Side-chain swaps in an antibody Fv directed at a plasmid stabilization protein

A tryptophan, flanked in sequence by an arginine and a lysine, was the most distinctive residue of the site on the target, a plasmid stabilization protein from Alphaproteobacteria. Further arginines and several leucines lay around it. All structures and binding outcomes described here were computed predictions, and none was measured.

Target sequence: MKTVEIKQRAMDDLREISDYIARDDPSQAESYIAELLKRIAWVGDNPLLYRVRLRWKYDLRIAHHGRYQIVYRADDVSVVILRVAHSSRDLNALLEEIE

Starting Fv: VH: QVQLQQSGAELVKPGASVKLSCKASGYTFAGYEMYWVKQRPGQGLEWIGEIWPLDGETNFNEKFKSKATLTVDKSSSTAYMQLSSLTSEDSAVYYCTRMGIKHYWGQGTLVTVSA VL: DIQMTQSPASLSVSVGETVTITCRASENINKLLAWYQQKQGKSPQLLVYAASKLADGVPSRFSGSGSGTQYSLKINSLQSEDFGSYYCQHSNENSVTFGGGTKLEIK

Structure prediction before any mutation:
Amino acid sequence: MKTVEIKQRAMDDLREISDYIARDDPSQAESYIAELLKRIAWVGDNPLLYRVRLRWKYDLRIAHHGRYQIVYRADDVSVVILRVAHSSRDLNALLEEIE
Amino acid sequence: QVQLQQSGAELVKPGASVKLSCKASGYTFAGYEMYWVKQRPGQGLEWIGEIWPLDGETNFNEKFKSKATLTVDKSSSTAYMQLSSLTSEDSAVYYCTRMGIKHYWGQGTLVTVSA
Amino acid sequence: DIQMTQSPASLSVSVGETVTITCRASENINKLLAWYQQKQGKSPQLLVYAASKLADGVPSRFSGSGSGTQYSLKINSLQSEDFGSYYCQHSNENSVTFGGGTKLEIK
Repeated sequence: MKTVEIKQRAMDDLREISDYIARDDPSQAESYIAELLKRIAWVGDNPLLYRVRLRWKYDLRIAHHGRYQIVYRADDVSVVILRVAHSSRDLNALLEEIE
Repeated sequence: QVQLQQSGAELVKPGASVKLSCKASGYTFAGYEMYWVKQRPGQGLEWIGEIWPLDGETNFNEKFKSKATLTVDKSSSTAYMQLSSLTSEDSAVYYCTRMGIKHYWGQGTLVTVSA
Repeated sequence: DIQMTQSPASLSVSVGETVTITCRASENINKLLAWYQQKQGKSPQLLVYAASKLADGVPSRFSGSGSGTQYSLKINSLQSEDFGSYYCQHSNENSVTFGGGTKLEIK
């Protein structure tokens, strides 16, 4: 079982997603965030099932949940979630905020 | 220790086919794309294509789409490239590589197409 | 497809000089650019990724820079082991493109 770390920027992303949905439906926001977190845990258990999509500051992999992208990196012992964003977002702009 | 060990040099006649192999070790083969690159003597590097070993899905440089066929055998951690309808333009060194920040290249396989 | 135009094609220089090799992309590649070194008879080796980050074990005399469509590799205080060929490379989910190469030769 690999350790899953969610970087602060990705936690902020999750909060922004929650806030966006909650404008119309707070209970839907809560359930959707729970779905995203479950998907993140699944990525932690299956980190190599998604190919490397970008060679930025890390070799970056992208998992999908609905229209959201979970941007992460993986090594032998850990999975690090770097960003979570709607697929309509400019991926290159998201990369500029990865430290 | 990651290694990509390629098959030995090939001397083949025009019009024939050849199948090159690239055996991977030291990493999870199914979790990383395998790329193939051509280099003619004294020339630059050309991307041929790539294969995702988990499901065998491929993506090709259009120039090589009818020339090269990529396959994998996950049980032996081996990638294959078949080159068909060989001409003198296919005489080159062919590399397999796992590209990325942690990069690994095979030693190359020389293919010589000679009448 | 994105084209990568690399210059110069060859360069004759002396040990101790500073060299700059350039690579121009046909469209914005957002710093998704790598530099490779290939010594004669050897497989290529990664020098730089993400336009400016040095790969592990690469000496600090190498540096990459650029953004948008224009990128450079600089070698300060050239050493004898730096002679060989250099290639820029961009990839996206559809393709991998190498520049035409720069052969760096001893003067």

Residues were numbered sequentially along each chain, without an antibody numbering scheme. Each mutant was compared with the parent sequence, meaning the best design up to that point.

1. Heavy-chain E33P was predicted to be strongly deleterious. The glutamate had rested against target R51 and formed a salt bridge with it, whereas the proline mutant could not be placed reliably on the target. Proline has neither a polar side chain nor a backbone amide hydrogen, and it may also have distorted CDR-H1. The starting Fv remained the parent sequence.

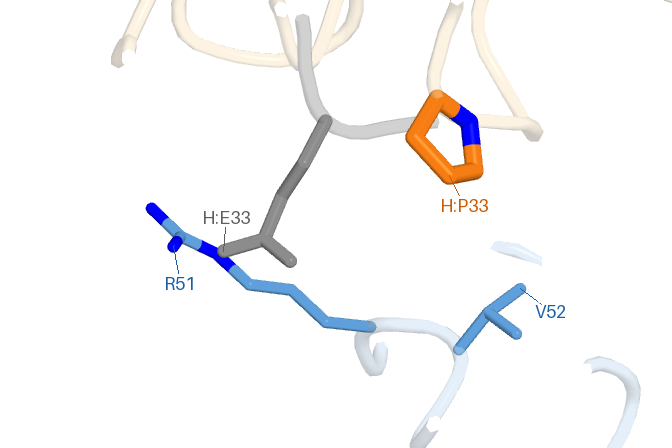
Heavy-chain E33P beside target R51 and V52, with the old side chain in gray, the new one in orange and target residues in blue. The close-ups each come from a single predicted structure, whose polar contacts are dashed; the discussion ignores those that don't recur across predictions.

2. Heavy-chain M99L, in CDR-H3, was predicted to be neutral. The methionine had only grazed target R55. The leucine made a backbone hydrogen bond to that arginine, and heavy-chain I101 gained contact with target K57. These additions brought no evident net advantage, and the swap was not kept.

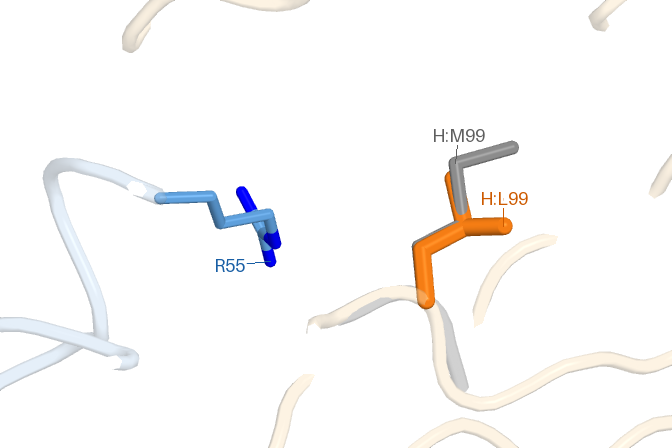
Heavy-chain M99L with target R55.

3. Heavy-chain E33Q was predicted to stabilize the complex. The salt bridge to target R51 gave way to a hydrogen bond with the backbone of target V52, and heavy-chain Y35 settled against target R55. Glutamine has the reach of glutamate but can also donate hydrogen bonds, which may have suited this stretch of target backbone better than a negative charge did. This mutant became the parent sequence.

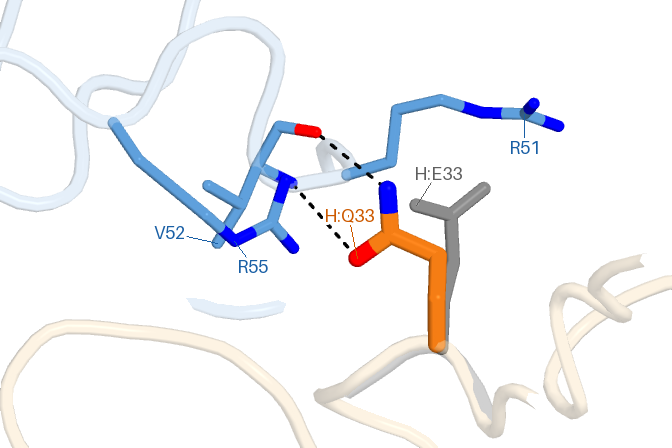
Heavy-chain E33Q with target R51, V52 and R55.

4. For heavy-chain W52F, in CDR-H2, the predicted effect was beneficial. The tryptophan had lain against target Y50 and R51, and the phenylalanine kept both contacts while adding target L49. Target R51 also gained packing from heavy-chain Q33 and a salt bridge from heavy-chain E50. The smaller ring probably let its neighbors close around the arginine while still offering a flat aromatic face. The swap was carried forward.

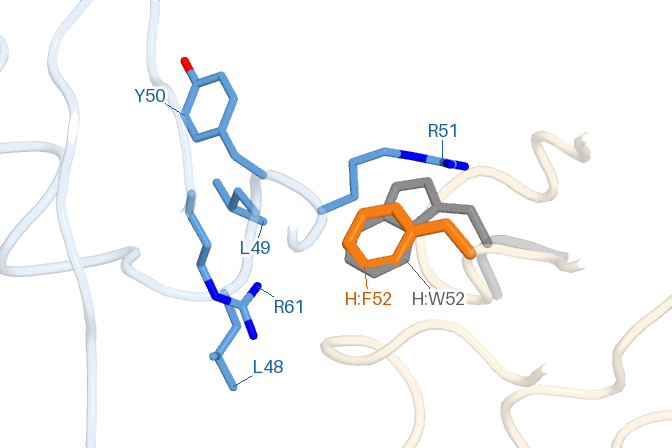
Heavy-chain W52F among target L48, L49, Y50, R51 and R61.

5. Heavy-chain I101Y and light-chain N30Y were together predicted to stabilize the complex. In CDR-H3, the isoleucine had touched target K57 and Y58 and made a backbone hydrogen bond to target D59. The tyrosine instead lay against target Y58 and D59. In CDR-L1, the other new tyrosine met target N92, as the asparagine had. Elsewhere, light-chain L32 reached target L95, and light-chain N92 formed a backbone hydrogen bond to target R55. The broad rings may have covered the surface more fully, although neither swap could be credited separately. Both entered the parent sequence.

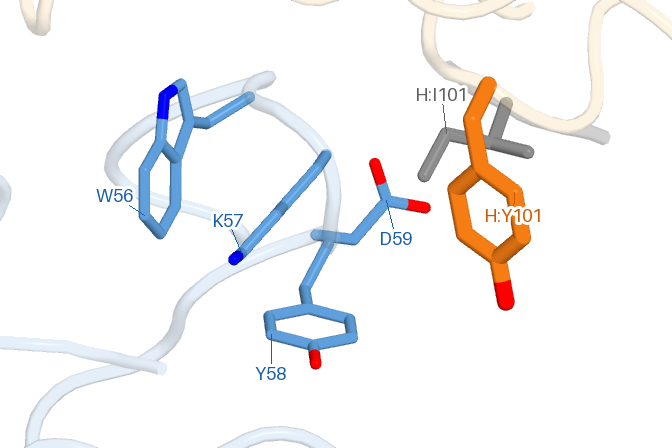
Heavy-chain I101Y with target W56, K57, Y58 and D59.

6. Light-chain N92R, in CDR-L3, was predicted to destabilize the complex. The backbone hydrogen bond to target R55 disappeared, and the arginine made only glancing contact with target R53. A long side chain may have fitted less well than compact asparagine, and its positive charge was plausibly a further burden near the target's arginines. Asparagine was retained.

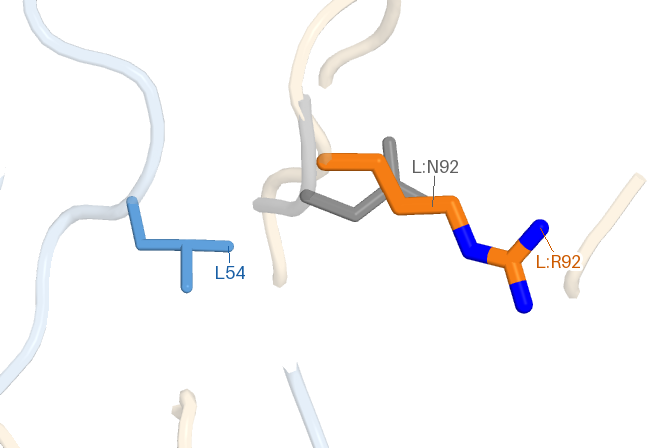
Light-chain N92R with target L54.

7. Heavy-chain K102R was predicted to leave the stability of the complex essentially unchanged. Neither lysine nor arginine at this CDR-H3 position made lasting contact with the target, so an exchange that conserved the charge presumably had little to act on. The parent sequence stood.

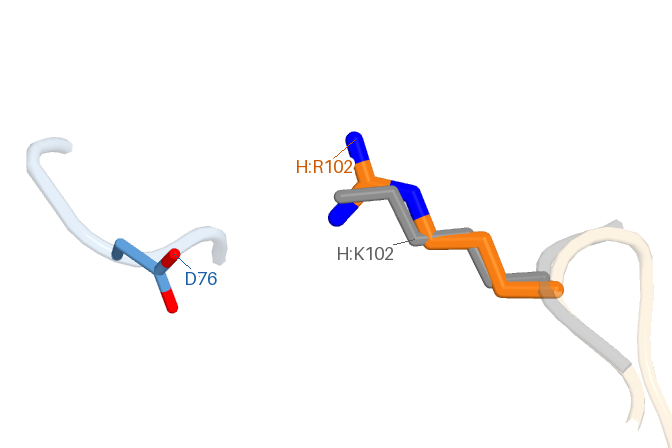
Heavy-chain K102R with target D76.

8. With heavy-chain M99F, the predicted effect was deleterious. The methionine had brushed target R55 and D59, while the phenylalanine brushed only the arginine. Heavy-chain Y101 traded its packing against target D59 for a backbone hydrogen bond, and light-chain Y30 reached target E96. However, heavy-chain Y32 lost target L48, and light-chain K53 lost target K57. The rigid ring may have shifted the Fv on the site without adding useful contact of its own. The swap was discarded.

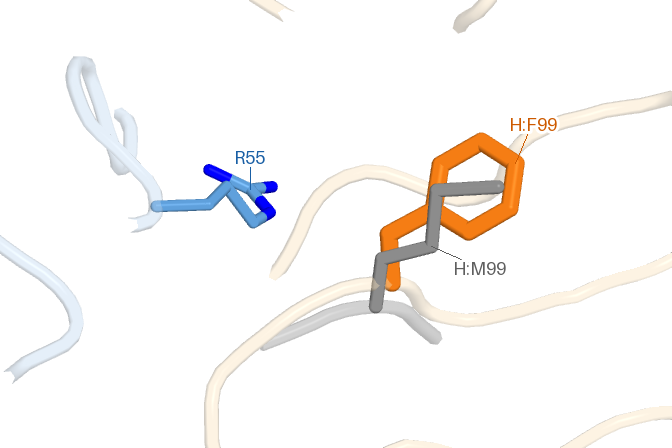
Heavy-chain M99F with target R55.

9. Light-chain Y30F and L32Y, both in CDR-L1, were jointly predicted to destabilize the complex. The phenylalanine preserved the contact with target N92. The leucine had sat against target W56 and L95, whereas its replacement met target L54, W56 and N92 and hydrogen-bonded to the last. Light-chain A50 parted from target W56, and light-chain N92 lost its backbone hydrogen bond to target R55. Crowding around the target tryptophan was one possible cause, but the removal of the hydroxyl from light-chain Y30 could also have mattered. Neither swap was kept.

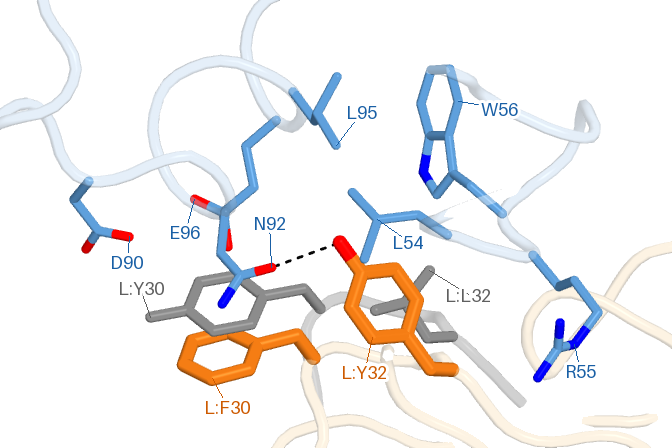
Light-chain L32Y and Y30F near target L54, R55, W56, N92 and L95.

10. Combining heavy-chain Q33A with heavy-chain Y101G was predicted to be severely deleterious. The glutamine had contacted target R51 and V52 and hydrogen-bonded to the valine's backbone, while the tyrosine had covered target Y58 and D59. No dependable binding arrangement emerged for the mutant. Both swaps removed interacting atoms, and glycine may also have loosened CDR-H3, but their shares of the loss were unresolved. The parent sequence was unchanged.

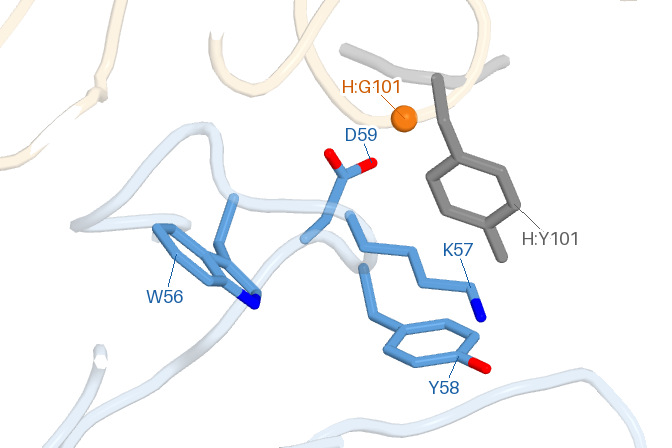
Heavy-chain Y101G with target W56, K57, Y58 and D59.

11. Light-chain N92M was predicted to be deleterious. Methionine made the same backbone hydrogen bond to target R55 as asparagine, so the contacts did not explain the result. Taken with the arginine mutant, it suggested that a short polar residue suited this position better than a long flexible one. The swap was not adopted.

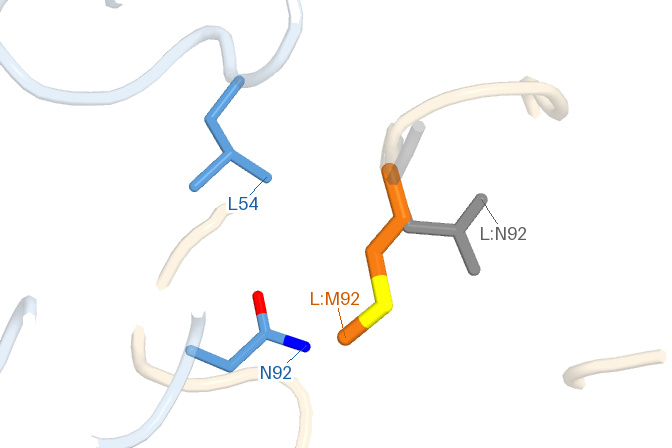
Light-chain N92M with target L54 and target N92.

12. Heavy-chain Q33Y paired with light-chain N92W was predicted to destabilize the complex greatly. The original residues had supplied hydrogen bonds to target V52 and R55, respectively, and the mutant's position on the target was too uncertain for new contacts to be assigned. Bulky rings may not have fitted where the amides had been, though either swap could have been responsible. Both were dropped.

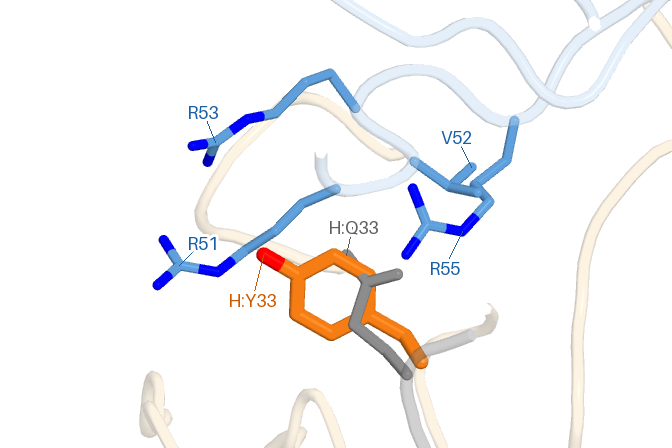
Heavy-chain Q33Y with target R51, V52, R53 and R55.

13. Heavy-chain Y35D and L54M were predicted to be beneficial as a pair. The tyrosine had touched and hydrogen-bonded to target R55, and the aspartate formed a salt bridge with it instead. That arginine also gained a salt bridge from heavy-chain E50 and packing from heavy-chain M99, while losing its hydrogen bonds with light-chain S91 and N92. In CDR-H2, the new methionine lay against target L49, as the leucine had. A more acidic setting for target R55 was a plausible explanation, but neither swap was tested alone. Both joined the parent sequence.

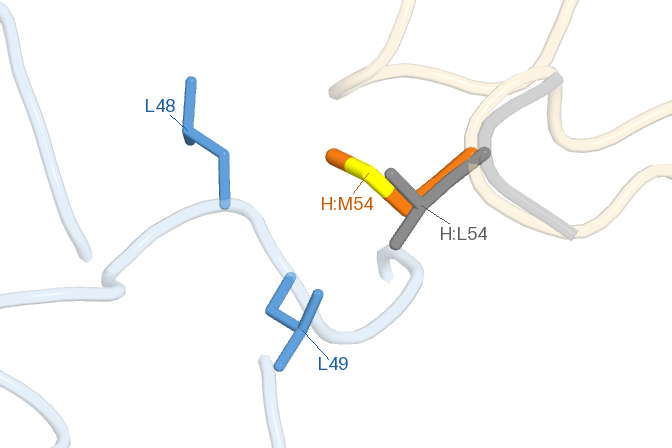
Heavy-chain L54M with target L48 and L49.

14. Heavy-chain F52Q was predicted to destabilize the complex. The phenylalanine had spanned target L49, Y50 and R51, of which glutamine reached only the arginine. Heavy-chain Q33 met target R55 but lost its contact with target R51 and its hydrogen bond to target V52, and heavy-chain Y32 left target L48. A flexible polar side chain apparently could not replace the ring on this partly hydrophobic patch. Phenylalanine stayed.

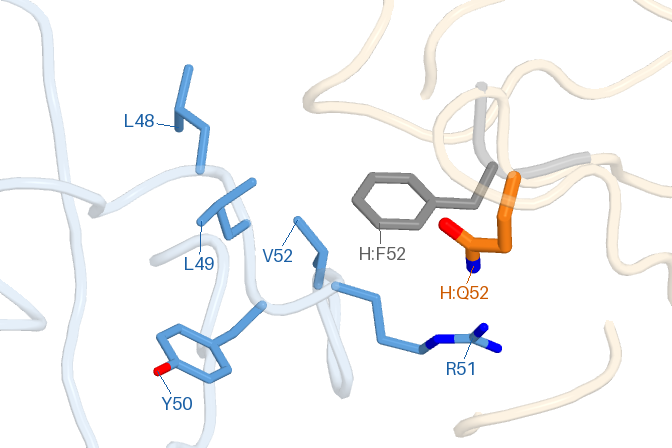
Heavy-chain F52Q with target L48, L49, Y50, R51 and V52.

15. For heavy-chain G31S together with heavy-chain F52A, a large destabilization was predicted. The serine kept the glycine's backbone hydrogen bond to target R61, and it also touched target L48 and hydrogen-bonded to its backbone. Heavy-chain Y32 switched from target L48 to V52. The alanine scarcely reached target R51 and no longer met target L49 or Y50. Loss of the ring was a likely contributor, although the serine's own effect was unknown. Neither swap was carried forward.

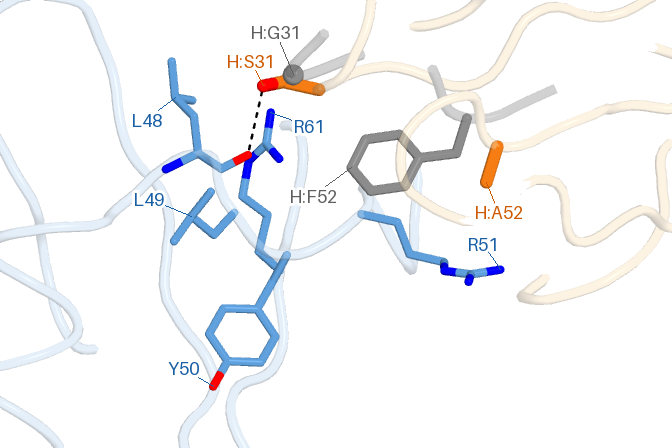
Heavy-chain G31S and F52A with target L48, L49, Y50, R51 and R61.

16. Heavy-chain F52L was predicted to be strongly deleterious. Leucine retained target R51 but gave up target L49 and Y50. Heavy-chain Y32 gained packing against target V52 as heavy-chain Q33 lost it, and light-chain E93 drew away from target L54. Hydrophobicity alone therefore seemed insufficient, perhaps because a branched side chain could not reproduce the flat face of a ring. The swap was set aside.

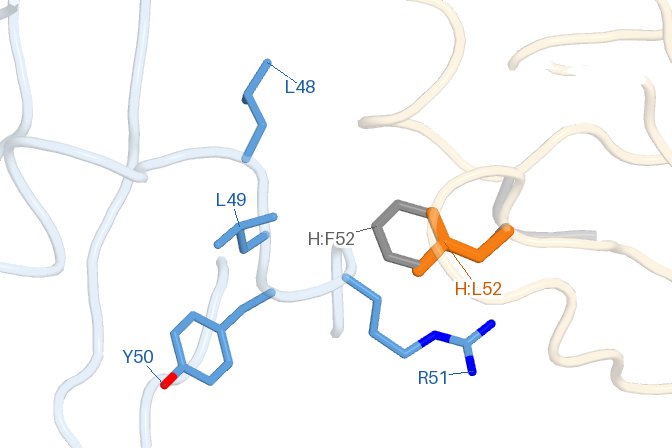
Heavy-chain F52L with target L48, L49, Y50 and R51.

The best design overall was mutant 13, which carried heavy-chain E33Q, Y35D, W52F, L54M and I101Y along with light-chain N30Y. It was predicted to form a far more stable complex than the starting Fv, and its interface was modelled with confidence.

Final Fv: VH: QVQLQQSGAELVKPGASVKLSCKASGYTFAGYQMDWVKQRPGQGLEWIGEIFPMDGETNFNEKFKSKATLTVDKSSSTAYMQLSSLTSEDSAVYYCTRMGYKHYWGQGTLVTVSA VL: DIQMTQSPASLSVSVGETVTITCRASENIYKLLAWYQQKQGKSPQLLVYAASKLADGVPSRFSGSGSGTQYSLKINSLQSEDFGSYYCQHSNENSVTFGGGTKLEIK

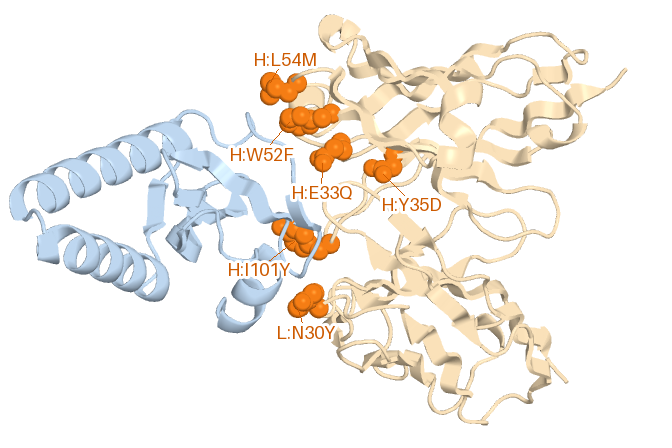
The whole final complex, with the target in pale blue, the Fv in pale orange and the side chains that differ from the start as orange spheres.

Overall, the predictions favored a binder that surrounded target R51 and R55 with acidic, polar and aromatic groups. Heavy-chain E50 paired with both arginines, heavy-chain D35 with target R55, and light-chain E93 with nearby target R53. Opposite charge was not preferred everywhere, since heavy-chain position 33 did best as a glutamine bonded to the backbone of target V52. The clearest preference was at heavy-chain position 52, where phenylalanine lying across target L49, Y50 and R51 outperformed tryptophan, glutamine and leucine.

The favored design also placed tyrosines, introduced together, at heavy-chain position 101 against target Y58 and D59 and at light-chain position 30 against target N92. Heavy-chain T28, Y32 and M54 covered target L48 and L49, while light-chain L32, Y49, A50 and K53 lined target W56 and K57. The predictions disfavored proline at heavy-chain position 33, phenylalanine at heavy-chain position 99 and long side chains at light-chain position 92. Less certainly, because the evidence came from paired swaps, they also disfavored added bulk beside target W56 and the trimming of heavy-chain Q33 and Y101.